# Redesigning a minibinder against acetolactate synthase, swap by swap

The target was acetolactate synthase from Marivita.

Target sequence, which may cover only one domain: MMLALPVFASEPLDVPSGQPVTFHEMLWDRPGNGLVYRFRFVTPEIGQDGREYEDVEIDMHHLCETFAIPRLSPDVGPQPNQIVISFSQEETEFGVATEDVTQFFEAYRVEDETCILEFF

Starting minibinder: QPNYDREEVKRRFFEYVEEKGIDPEKLRELPRSIQQRFKKILFDGIDPEEALERLIKVFEENRGELQ

Predicted structure:
Amino acid sequence: MMLALPVFASEPLDVPSGQPVTFHEMLWDRPGNGLVYRFRFVTPEIGQDGREYEDVEIDMHHLCETFAIPRLSPDVGPQPNQIVISFSQEETEFGVATEDVTQFFEAYRVEDETCILEFF
Amino acid sequence: QPNYDREEVKRRFFEYVEEKGIDPEKLRELPRSIQQRFKKILFDGIDPEEALERLIKVFEENRGELQ
């Protein structure tokens, strides 16, 4: 039996490590009055038996500059305090604790269309 | 909506670290895998009080490396 479903194509993104990356969603909020964009990606190859953080760190920076910065909305604000890039081994719901899913996070500030790594 | 209070959780966590006599900037000296545990808790959007409790637990498990 075949169900008619809406077609939503999400093509893999090219990143320096060569890992498969699929965009999941963009969210934004204003914690502490500063605008934060959150770009969330699915990266099925990360994890204990796969790619470790050090292997894909360069991909997060790459996506911040090539994917996230071009997608910032002037309607939300002129410039965010941070862009947060997240990699998740499988799709997760924002705000739901997921102990069994490997995830990596990095925060960047934007300076002249460049992402500068921030500790938190 | 409770998860958008990330800056308050971070502030309260750093206060706890300072109360234990450790400069929060020293957290940068921990292994990257431990830093990622902090980042996951801070950025995963979970309940702020739960986030703070988990951050403190990770810090206490690793504070010996900050002396």
């Amino acid at each position: 039996m075949m169900l008619a479903l809406p077609v939503f194509a999400s093509e893999p993104l090219d990143v320096p490590s060569g890992q498969p990356v699929t965009f999941h969603e963009m969210l934004w909020d204003r914690p502490g009055n500063g605008l934060v964009y959150r770009f969330r990606f699915v990266t099925p190859e990360i994890g204990q038996d796969g790619r470790e953080y050090e292997d894909v760190e360069i991909d997060m920076h790459h996506l911040c500059e090539t994917f996230a910065i071009p997608r910032l909305s002037p309607d939300v604000g002129p410039q965010p305090n941070q862009i947060v890039i997240s990699f998740s081994q499988e799709e997760t719901e924002f705000g739901v604790a997921t102990e069994d899913v490997t995830q990596f996070f990095e925060a960047y500030r934007v300076e002249d269309e460049t992402c500068i790594l921030e500790f938190f | 909506q409770p998860n958008y209070d990330r800056e308050e959780v971070k502030r309260r966590f750093f206060e706890y670290v300072e109360e234990k006599g450790i400069d929060p900037e020293k957290l940068r000296e921990l292994p990257r895998s431990i830093q990622q545990r902090f980042k996951k808790i801070l950025f995963d959007g979970i309940d702020p009080e739960e986030a703070l409790e988990r951050l403190i637990k990770v810090f206490e498990e690793n504070r010996g490396e900050l002396q």

Every structure and outcome here was predicted by computer, and no binding was measured.

## 1. p.Lys39Leu and p.Phe43Ile

The first trial put p.Lys39Leu and p.Phe43Ile into the binder's third helix, for a predicted loss against the starting design. Leu39 stayed against target Phe105 and Phe120 but gave up lysine's salt bridge to target Glu106. Phe43 had reached target Val84, Phe105, Ala107 and Phe120, whereas the smaller Ile43 kept only Val84. Either swap may have been costly, and contacts shifted elsewhere too. The starting design remained the reference, the best design so far and the basis for the next trial.

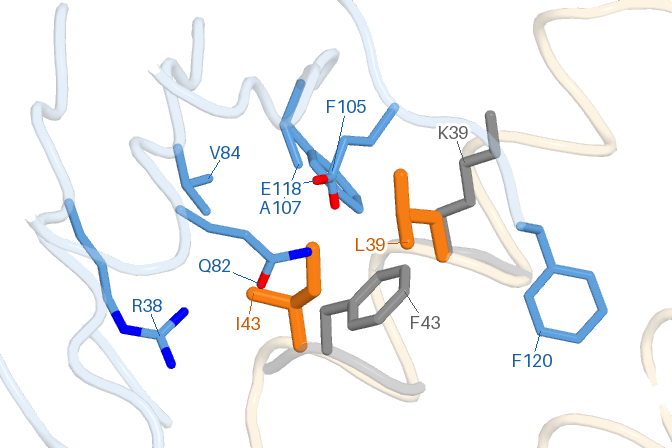
Binder swaps p.Lys39Leu and p.Phe43Ile near target Val84, Phe105 and Phe120, with the old binder overlaid on the new pose, old side chains gray, new ones orange and target residues blue. These views use one predicted model apiece and draw its polar contacts as dashes; the discussion ignores those that don't recur across predictions.

## 2. p.Asp44Thr

The swap p.Asp44Thr, in the same helix, was predicted to stabilize the complex and was carried forward. Both residues formed a backbone-to-backbone hydrogen bond with target Gly95, and threonine dropped aspartate's contact with target Phe105. The contacts did not explain the gain, although removing a negative charge from beside an aromatic ring may have helped.

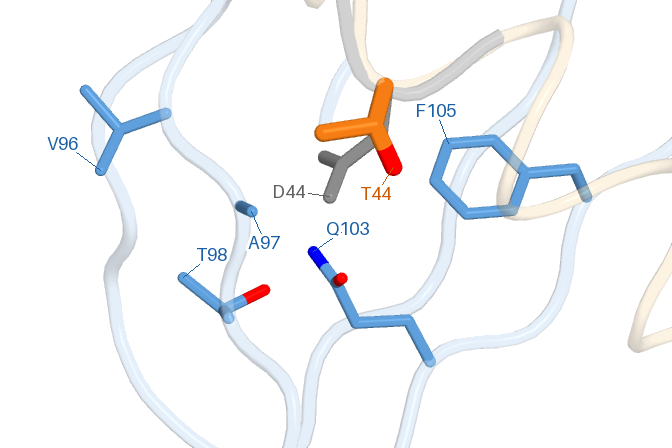
The p.Asp44Thr swap beside target Val96, Ala97 and Phe105.

## 3. p.Lys39Val

With p.Lys39Val alone, the modelled interaction got much weaker. The short valine still touched target Phe105, Glu106 and Phe120, but lost Phe119 and could not pair with Glu106's charge. Nearby, binder Lys40 lost its hydrogen bonds to the target backbone, and binder Arg32 switched its salt bridge from target Glu57 to Glu106. Lysine's reach and charge probably helped keep the surrounding polar network in place.

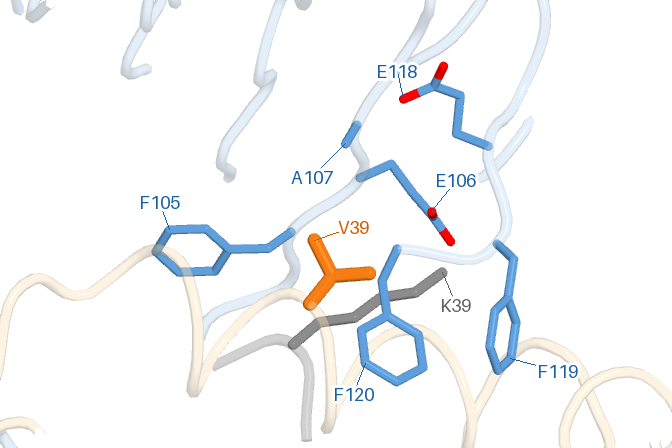
The p.Lys39Val swap with target Glu106, Phe119 and Phe120.

## 4. p.Gln36Trp

The design carrying p.Gln36Trp was far inferior by the score. From the third helix, Gln36 had rested against target Tyr53 and Phe104 while hydrogen-bonding to the backbone of target Phe105. Tryptophan retained only the Tyr53 contact. An exposed strand backbone offers polar groups in fixed positions, which a slender, flexible amide could probably approach more easily than a bulky ring.

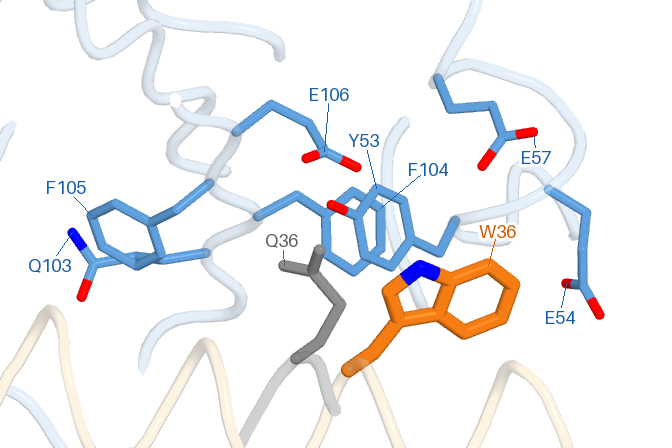
The p.Gln36Trp swap near target Tyr53, Phe104 and Phe105.

## 5. p.Glu7Tyr and p.Phe43Arg

Together, p.Glu7Tyr and p.Phe43Arg were predicted to destabilize the complex. The binder took a different pose. Its position 7, in the first helix, left target Pro31 for Tyr53, Val56 and Phe104, while Arg43 met target Phe119 instead of the hydrophobic patch that phenylalanine had covered. A charged side chain plausibly suited that patch poorly, but the trial could not assign the rearrangement to either swap.

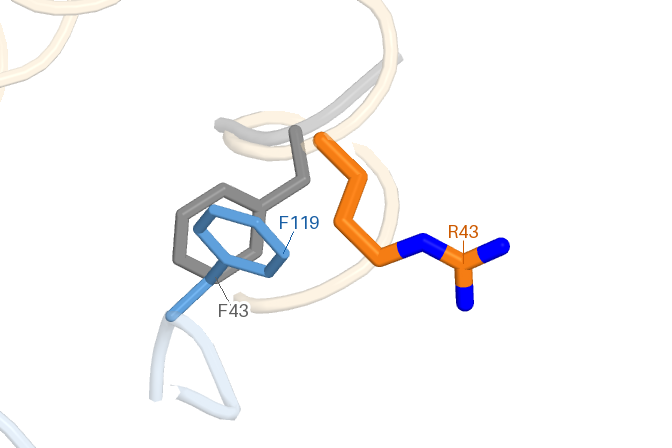
The p.Phe43Arg swap and target Phe119, with the old binder superimposed on the new pose.

## 6. p.Arg6Ala, p.Arg32Glu and p.Phe43Ile

Combining p.Arg6Ala, p.Arg32Glu and p.Phe43Ile produced a large predicted loss. Binder position 6 only grazed the target before and after. In the third helix, Glu32 kept arginine's contact with target Tyr53, but lost the salt bridge to Glu57 and brought a negative charge close to target Glu106. Ile43 held target Val84 and Phe105 while losing Ala107 and Phe120. Charge repulsion and reduced hydrophobic coverage were both plausible causes.

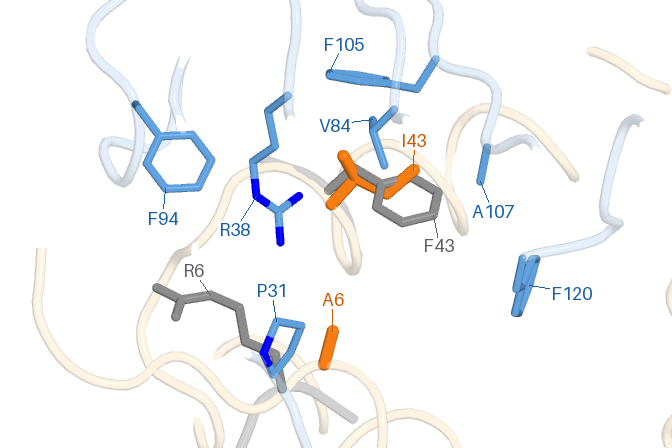
The p.Arg6Ala and p.Phe43Ile swaps with target Pro31, Val84, Phe105 and Phe120.

## 7. p.Lys10Ala

Trimming a first-helix side chain with p.Lys10Ala left the design inferior to the reference by the score. Lys10 had lain against target Phe120, which alanine hardly reached. Lysine has a long hydrocarbon stem beneath its charged tip, and that stem probably gave the ring useful cover.

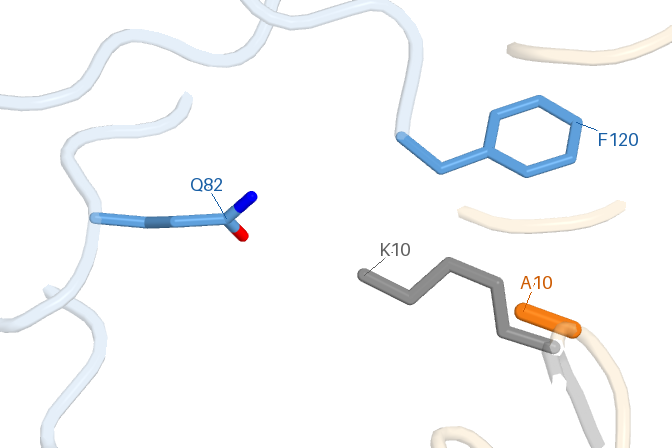
The p.Lys10Ala swap beside target Gln82 and Phe120.

## 8. p.Thr44Ser

The modelled interaction was essentially unchanged by p.Thr44Ser. Serine preserved the hydrogen bond to target Gly95, as might be expected for a bond between backbones. Threonine's extra methyl group therefore appeared to matter little. The reference kept Thr44.

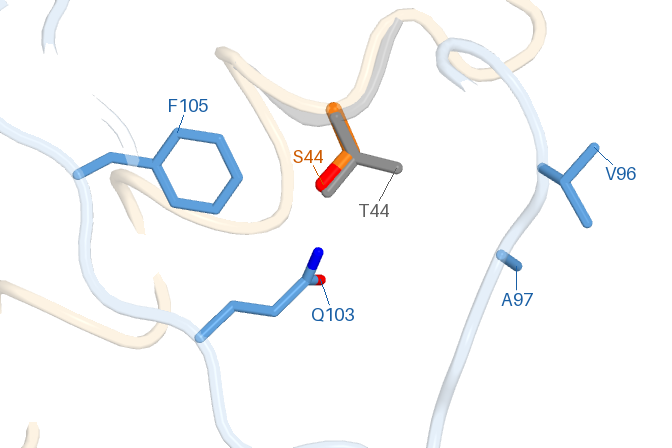
The p.Thr44Ser swap near target Val96, Ala97 and Gln103.

## 9. p.Lys10Phe and p.Gln35Leu

Pairing p.Lys10Phe with p.Gln35Leu made the modelled interaction weaker. Phe10 contacted target Phe120, as lysine had. In the third helix, Gln35 had leaned on target Phe119, but Leu35 found no consistent partner. That loss may have mattered, though a poorer fit of the new ring could not be excluded. Extra hydrophobicity was not automatically rewarded, even beside the target's aromatic residues.

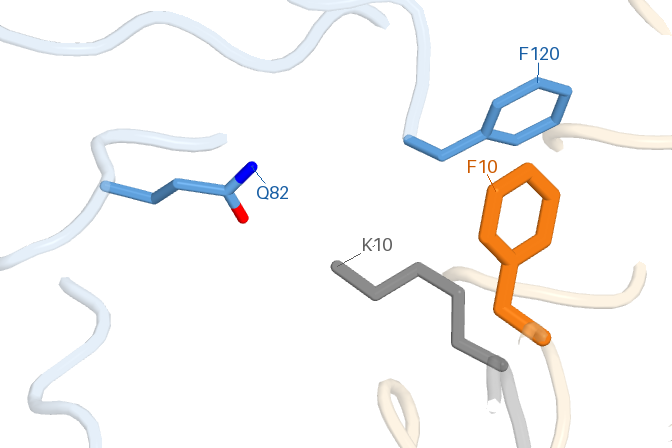
The p.Lys10Phe swap with target Gln82 and Phe120.

## 10. p.Lys40Glu

The charge reversal p.Lys40Glu was predicted to destabilize the complex greatly. Reaching out from the third helix, Lys40 had hydrogen-bonded to the backbone of target Thr98 and Val101 and lain along Gln103 and Phe105. Glutamate kept only Phe105. Lysine can donate hydrogen bonds to backbone carbonyls and a carboxylate cannot, which probably accounted for much of the penalty.

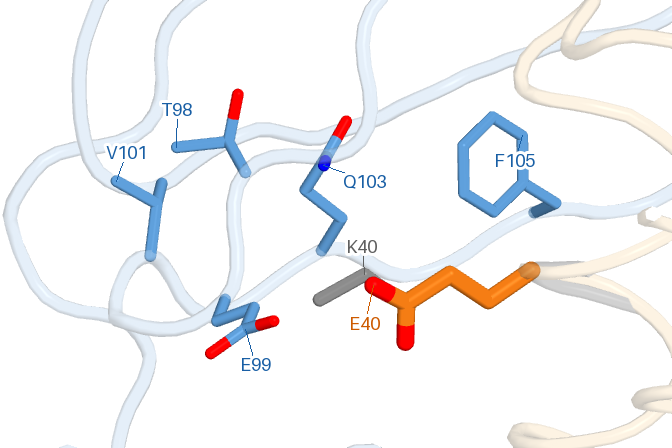
The p.Lys40Glu swap among target Thr98, Glu99, Val101 and Phe105.

## 11. p.Arg6Leu

The first-helix swap p.Arg6Leu came out about level with the reference by the score. Arginine had brushed target Asp29, Pro31, Arg38 and Phe94, while leucine settled against Pro31. Exchanging marginal contacts for a small nonpolar one seemed an even trade, and the swap was not kept.

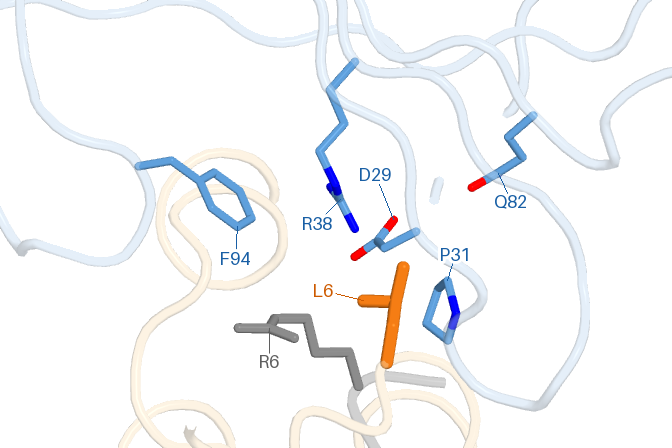
The p.Arg6Leu swap near target Asp29, Pro31, Arg38 and Phe94.

## 12. p.Phe14Tyr and p.Leu42Trp

Introducing p.Phe14Tyr in the first helix and p.Leu42Trp in the third gave a predicted gain, and both entered the reference. Each position contacted target Phe120 before and after. Around them, binder Phe38 picked up target Phe119 and binder Leu55 reached Phe120, while binder Lys39 lost touch with Phe120. The larger side chains may have improved the fit around these target rings, but neither swap was tested alone.

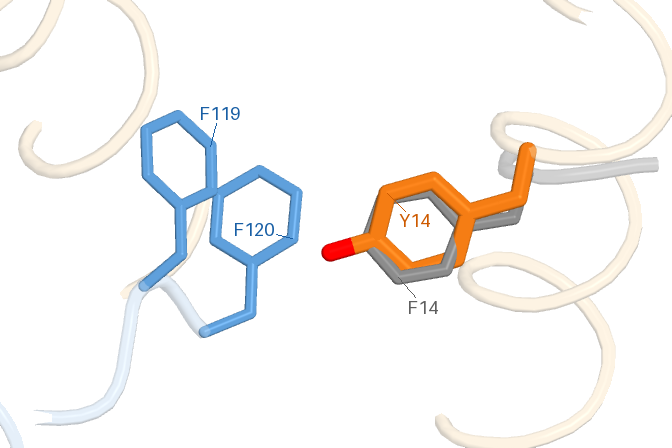
The p.Phe14Tyr swap beside target Phe119 and Phe120.

## 13. p.Arg6Glu, p.Glu7Met and p.Trp42Phe

The design with p.Arg6Glu, p.Glu7Met and p.Trp42Phe was superior by the score and became the reference. Arg6 had lacked a consistent partner in the previous reference, whereas Glu6 sat against target Pro31 and formed a salt bridge with target Arg38. Met7 kept the contact with target Gly32, and Phe42 kept that with target Phe120, although binder Leu55 lost its hold on that ring. The new charge pair was an appealing explanation, but its contribution was not isolated.

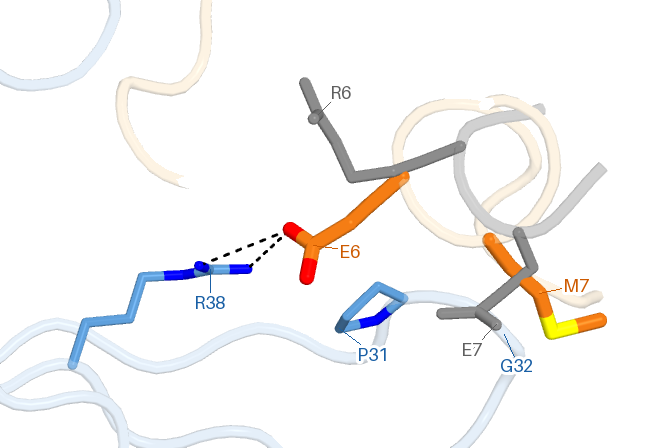
The p.Arg6Glu and p.Glu7Met swaps with target Pro31, Gly32 and Arg38.

## 14. p.Phe13Asp and p.Phe38Met

After p.Phe13Asp and p.Phe38Met, the modelled interaction became far weaker. Phe13, in the first helix, had touched target Phe120, while Asp13 made no lasting contact. Phe38, in the third, had met both target Phe119 and Phe120, but methionine only skimmed the latter. A new salt bridge from binder Lys10 to target Glu118 did not compensate, suggesting that the aromatic lining around Phe120 was hard to replace.

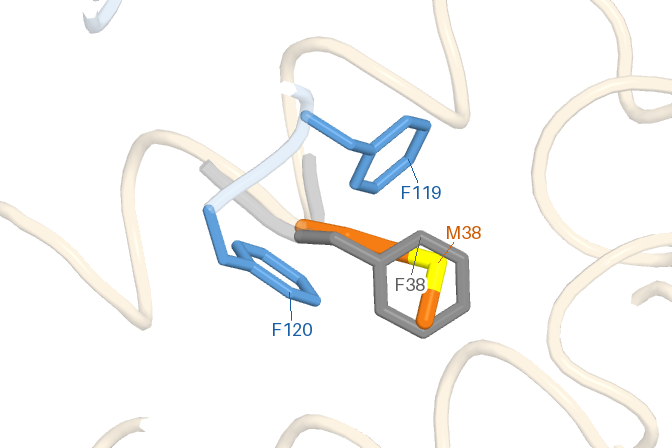
The p.Phe38Met swap next to target Phe119 and Phe120.

## 15. p.Met7Glu and p.Arg32Lys

Applying p.Met7Glu and p.Arg32Lys brought no clear predicted gain or loss, so the reference stood. Glu7 touched target Gly32 as methionine had. Lys32 reproduced arginine's contact with target Tyr53 and its salt bridge to Glu57, suggesting that either long, positive side chain could serve there.

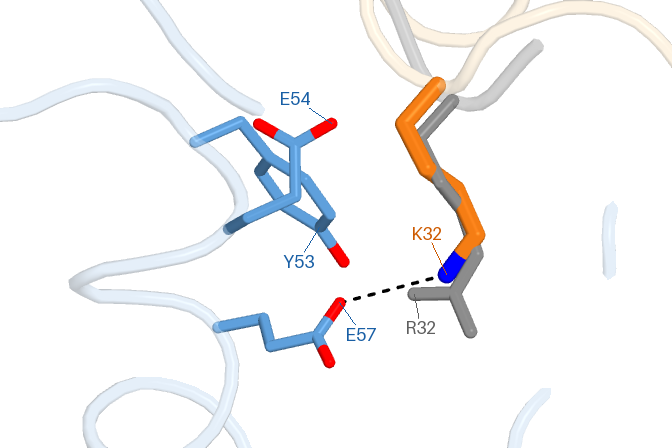
The p.Arg32Lys swap with target Tyr53, Glu54 and Glu57.

## 16. p.Met7Glu, p.Thr44Gln and p.Ile46Leu

The swaps p.Met7Glu, p.Thr44Gln and p.Ile46Leu were predicted to leave the complex about as stable, and were not retained. Glu7 stayed by target Gly32, and Leu46, in a binder loop, maintained the contact with target Ala97. Gln44 kept the backbone bond to target Gly95 and added a hydrogen bond to the backbone of Thr98, without evident net benefit. Position 44 seemed to accept a range of neutral polar residues.

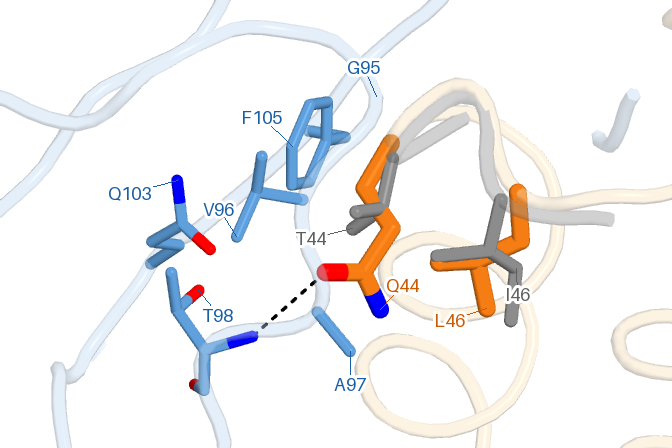
The p.Thr44Gln and p.Ile46Leu swaps near target Gly95, Ala97 and Thr98.

## 17. p.Gln1Glu, p.Leu27Ile and p.Arg28Lys

A design bearing p.Gln1Glu, p.Leu27Ile and p.Arg28Lys roughly tied with the reference by the score and did not replace it. The binder's first residue had no regular target partner in either form. In the second helix, Ile27 and Lys28 lay against target Phe119 like their predecessors, presumably because both swaps preserved the character of the side chain.

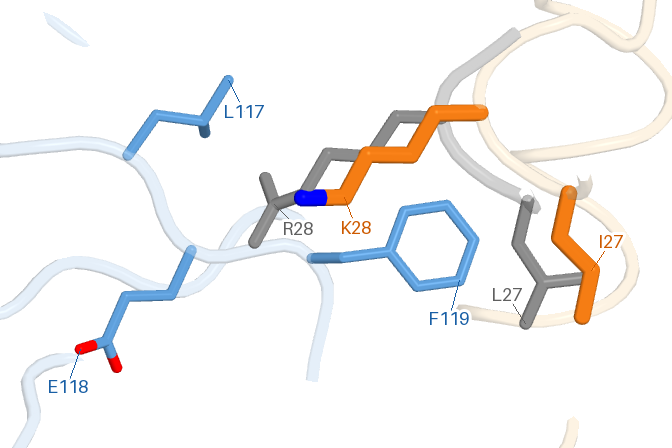
The p.Leu27Ile and p.Arg28Lys swaps beside target Leu117, Glu118 and Phe119.

## 18. p.Arg32His and p.Leu55Tyr

The combination of p.Arg32His and p.Leu55Tyr led to a large predicted loss. Histidine, shorter and usually uncharged, kept target Tyr53 but lost the salt bridge to Glu57. In the fourth helix, Leu55 had grazed target Phe120, while Tyr55 made no persistent contact. Binder Met7, Phe13 and Phe38 also lost their contacts with target Gly32, Phe120 and Phe119, respectively. Both the missing charge and the disturbed packing may have contributed.

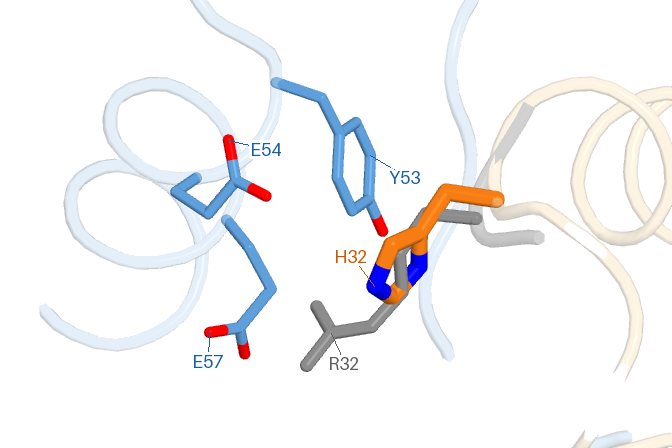
The p.Arg32His swap near target Tyr53, Glu54 and Glu57.

## 19. p.Tyr4His and p.Met7Glu

With p.Tyr4His and p.Met7Glu in the first helix, the modelled interaction stayed about as strong, and neither swap was kept. Tyr4 had lacked a stable contact, and His4 only brushed target Gly32. Glu7 exchanged methionine's contact with Gly32 for a glancing one with target Pro31. Both positions appeared to be peripheral.

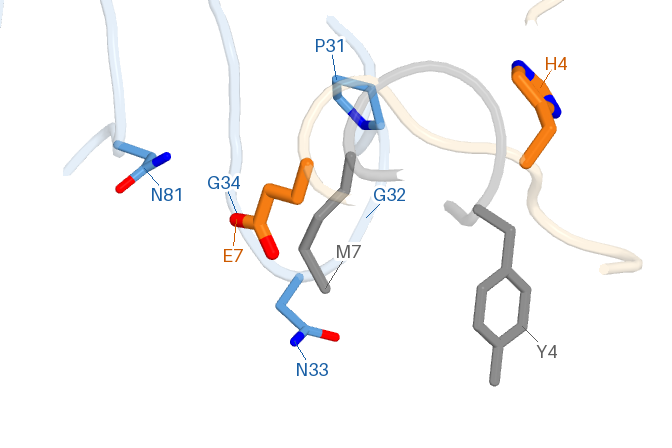
The p.Tyr4His and p.Met7Glu swaps with target Pro31, Gly32 and Asn33.

## The overall best design

The best design came from trial 13 and was far superior to the start by the score, with a confidently predicted interface. Relative to the starting sequence, it carried p.Arg6Glu, p.Glu7Met, p.Phe14Tyr, p.Leu42Phe and p.Asp44Thr.

Final minibinder: QPNYDEMEVKRRFYEYVEEKGIDPEKLRELPRSIQQRFKKIFFTGIDPEEALERLIKVFEENRGELQ

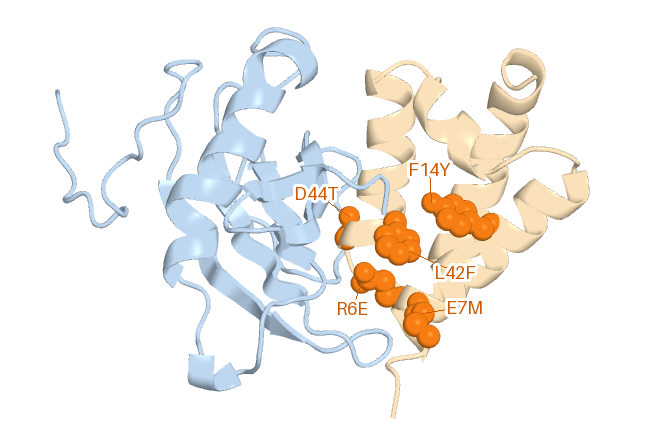
The whole final complex, with the target pale blue, the binder pale orange and side chains that differ from the start as orange spheres.

## What this target wants from a binder

The predictions favored precise polar contacts from the binder's third helix. Single swaps gave the clearest evidence, supporting Gln36 against the backbone of target Phe105, Lys39 paired with target Glu106, and Lys40 bonded to the backbone of target Thr98 and Val101. Combined swaps also pointed to arginine or lysine at binder position 32, opposite target Glu57.

They also favored generous nonpolar cover for target Phe119 and Phe120. Binder Phe13, Tyr14, Phe38, Phe42 and the long Lys10 surrounded Phe120, with binder Phe43 extending that cover over target Val84, Phe105 and Ala107. Binder Leu27, Arg28 and Gln35 bordered Phe119, and conservative swaps at 27 and 28 were tolerated.

At the edges, the predictions preferred a neutral polar residue to aspartate at binder position 44, and possibly glutamate at position 6, facing target Arg38. Binder positions 1, 4, 7 and 46 appeared to allow some variation. The changes to avoid, by these predictions, were removing or reversing the positive charges at binder positions 32, 39 and 40, placing a bulky ring at 36, shortening Lys10 and, on the evidence of combined swaps, giving up the aromatic rings at 13, 38 and 43.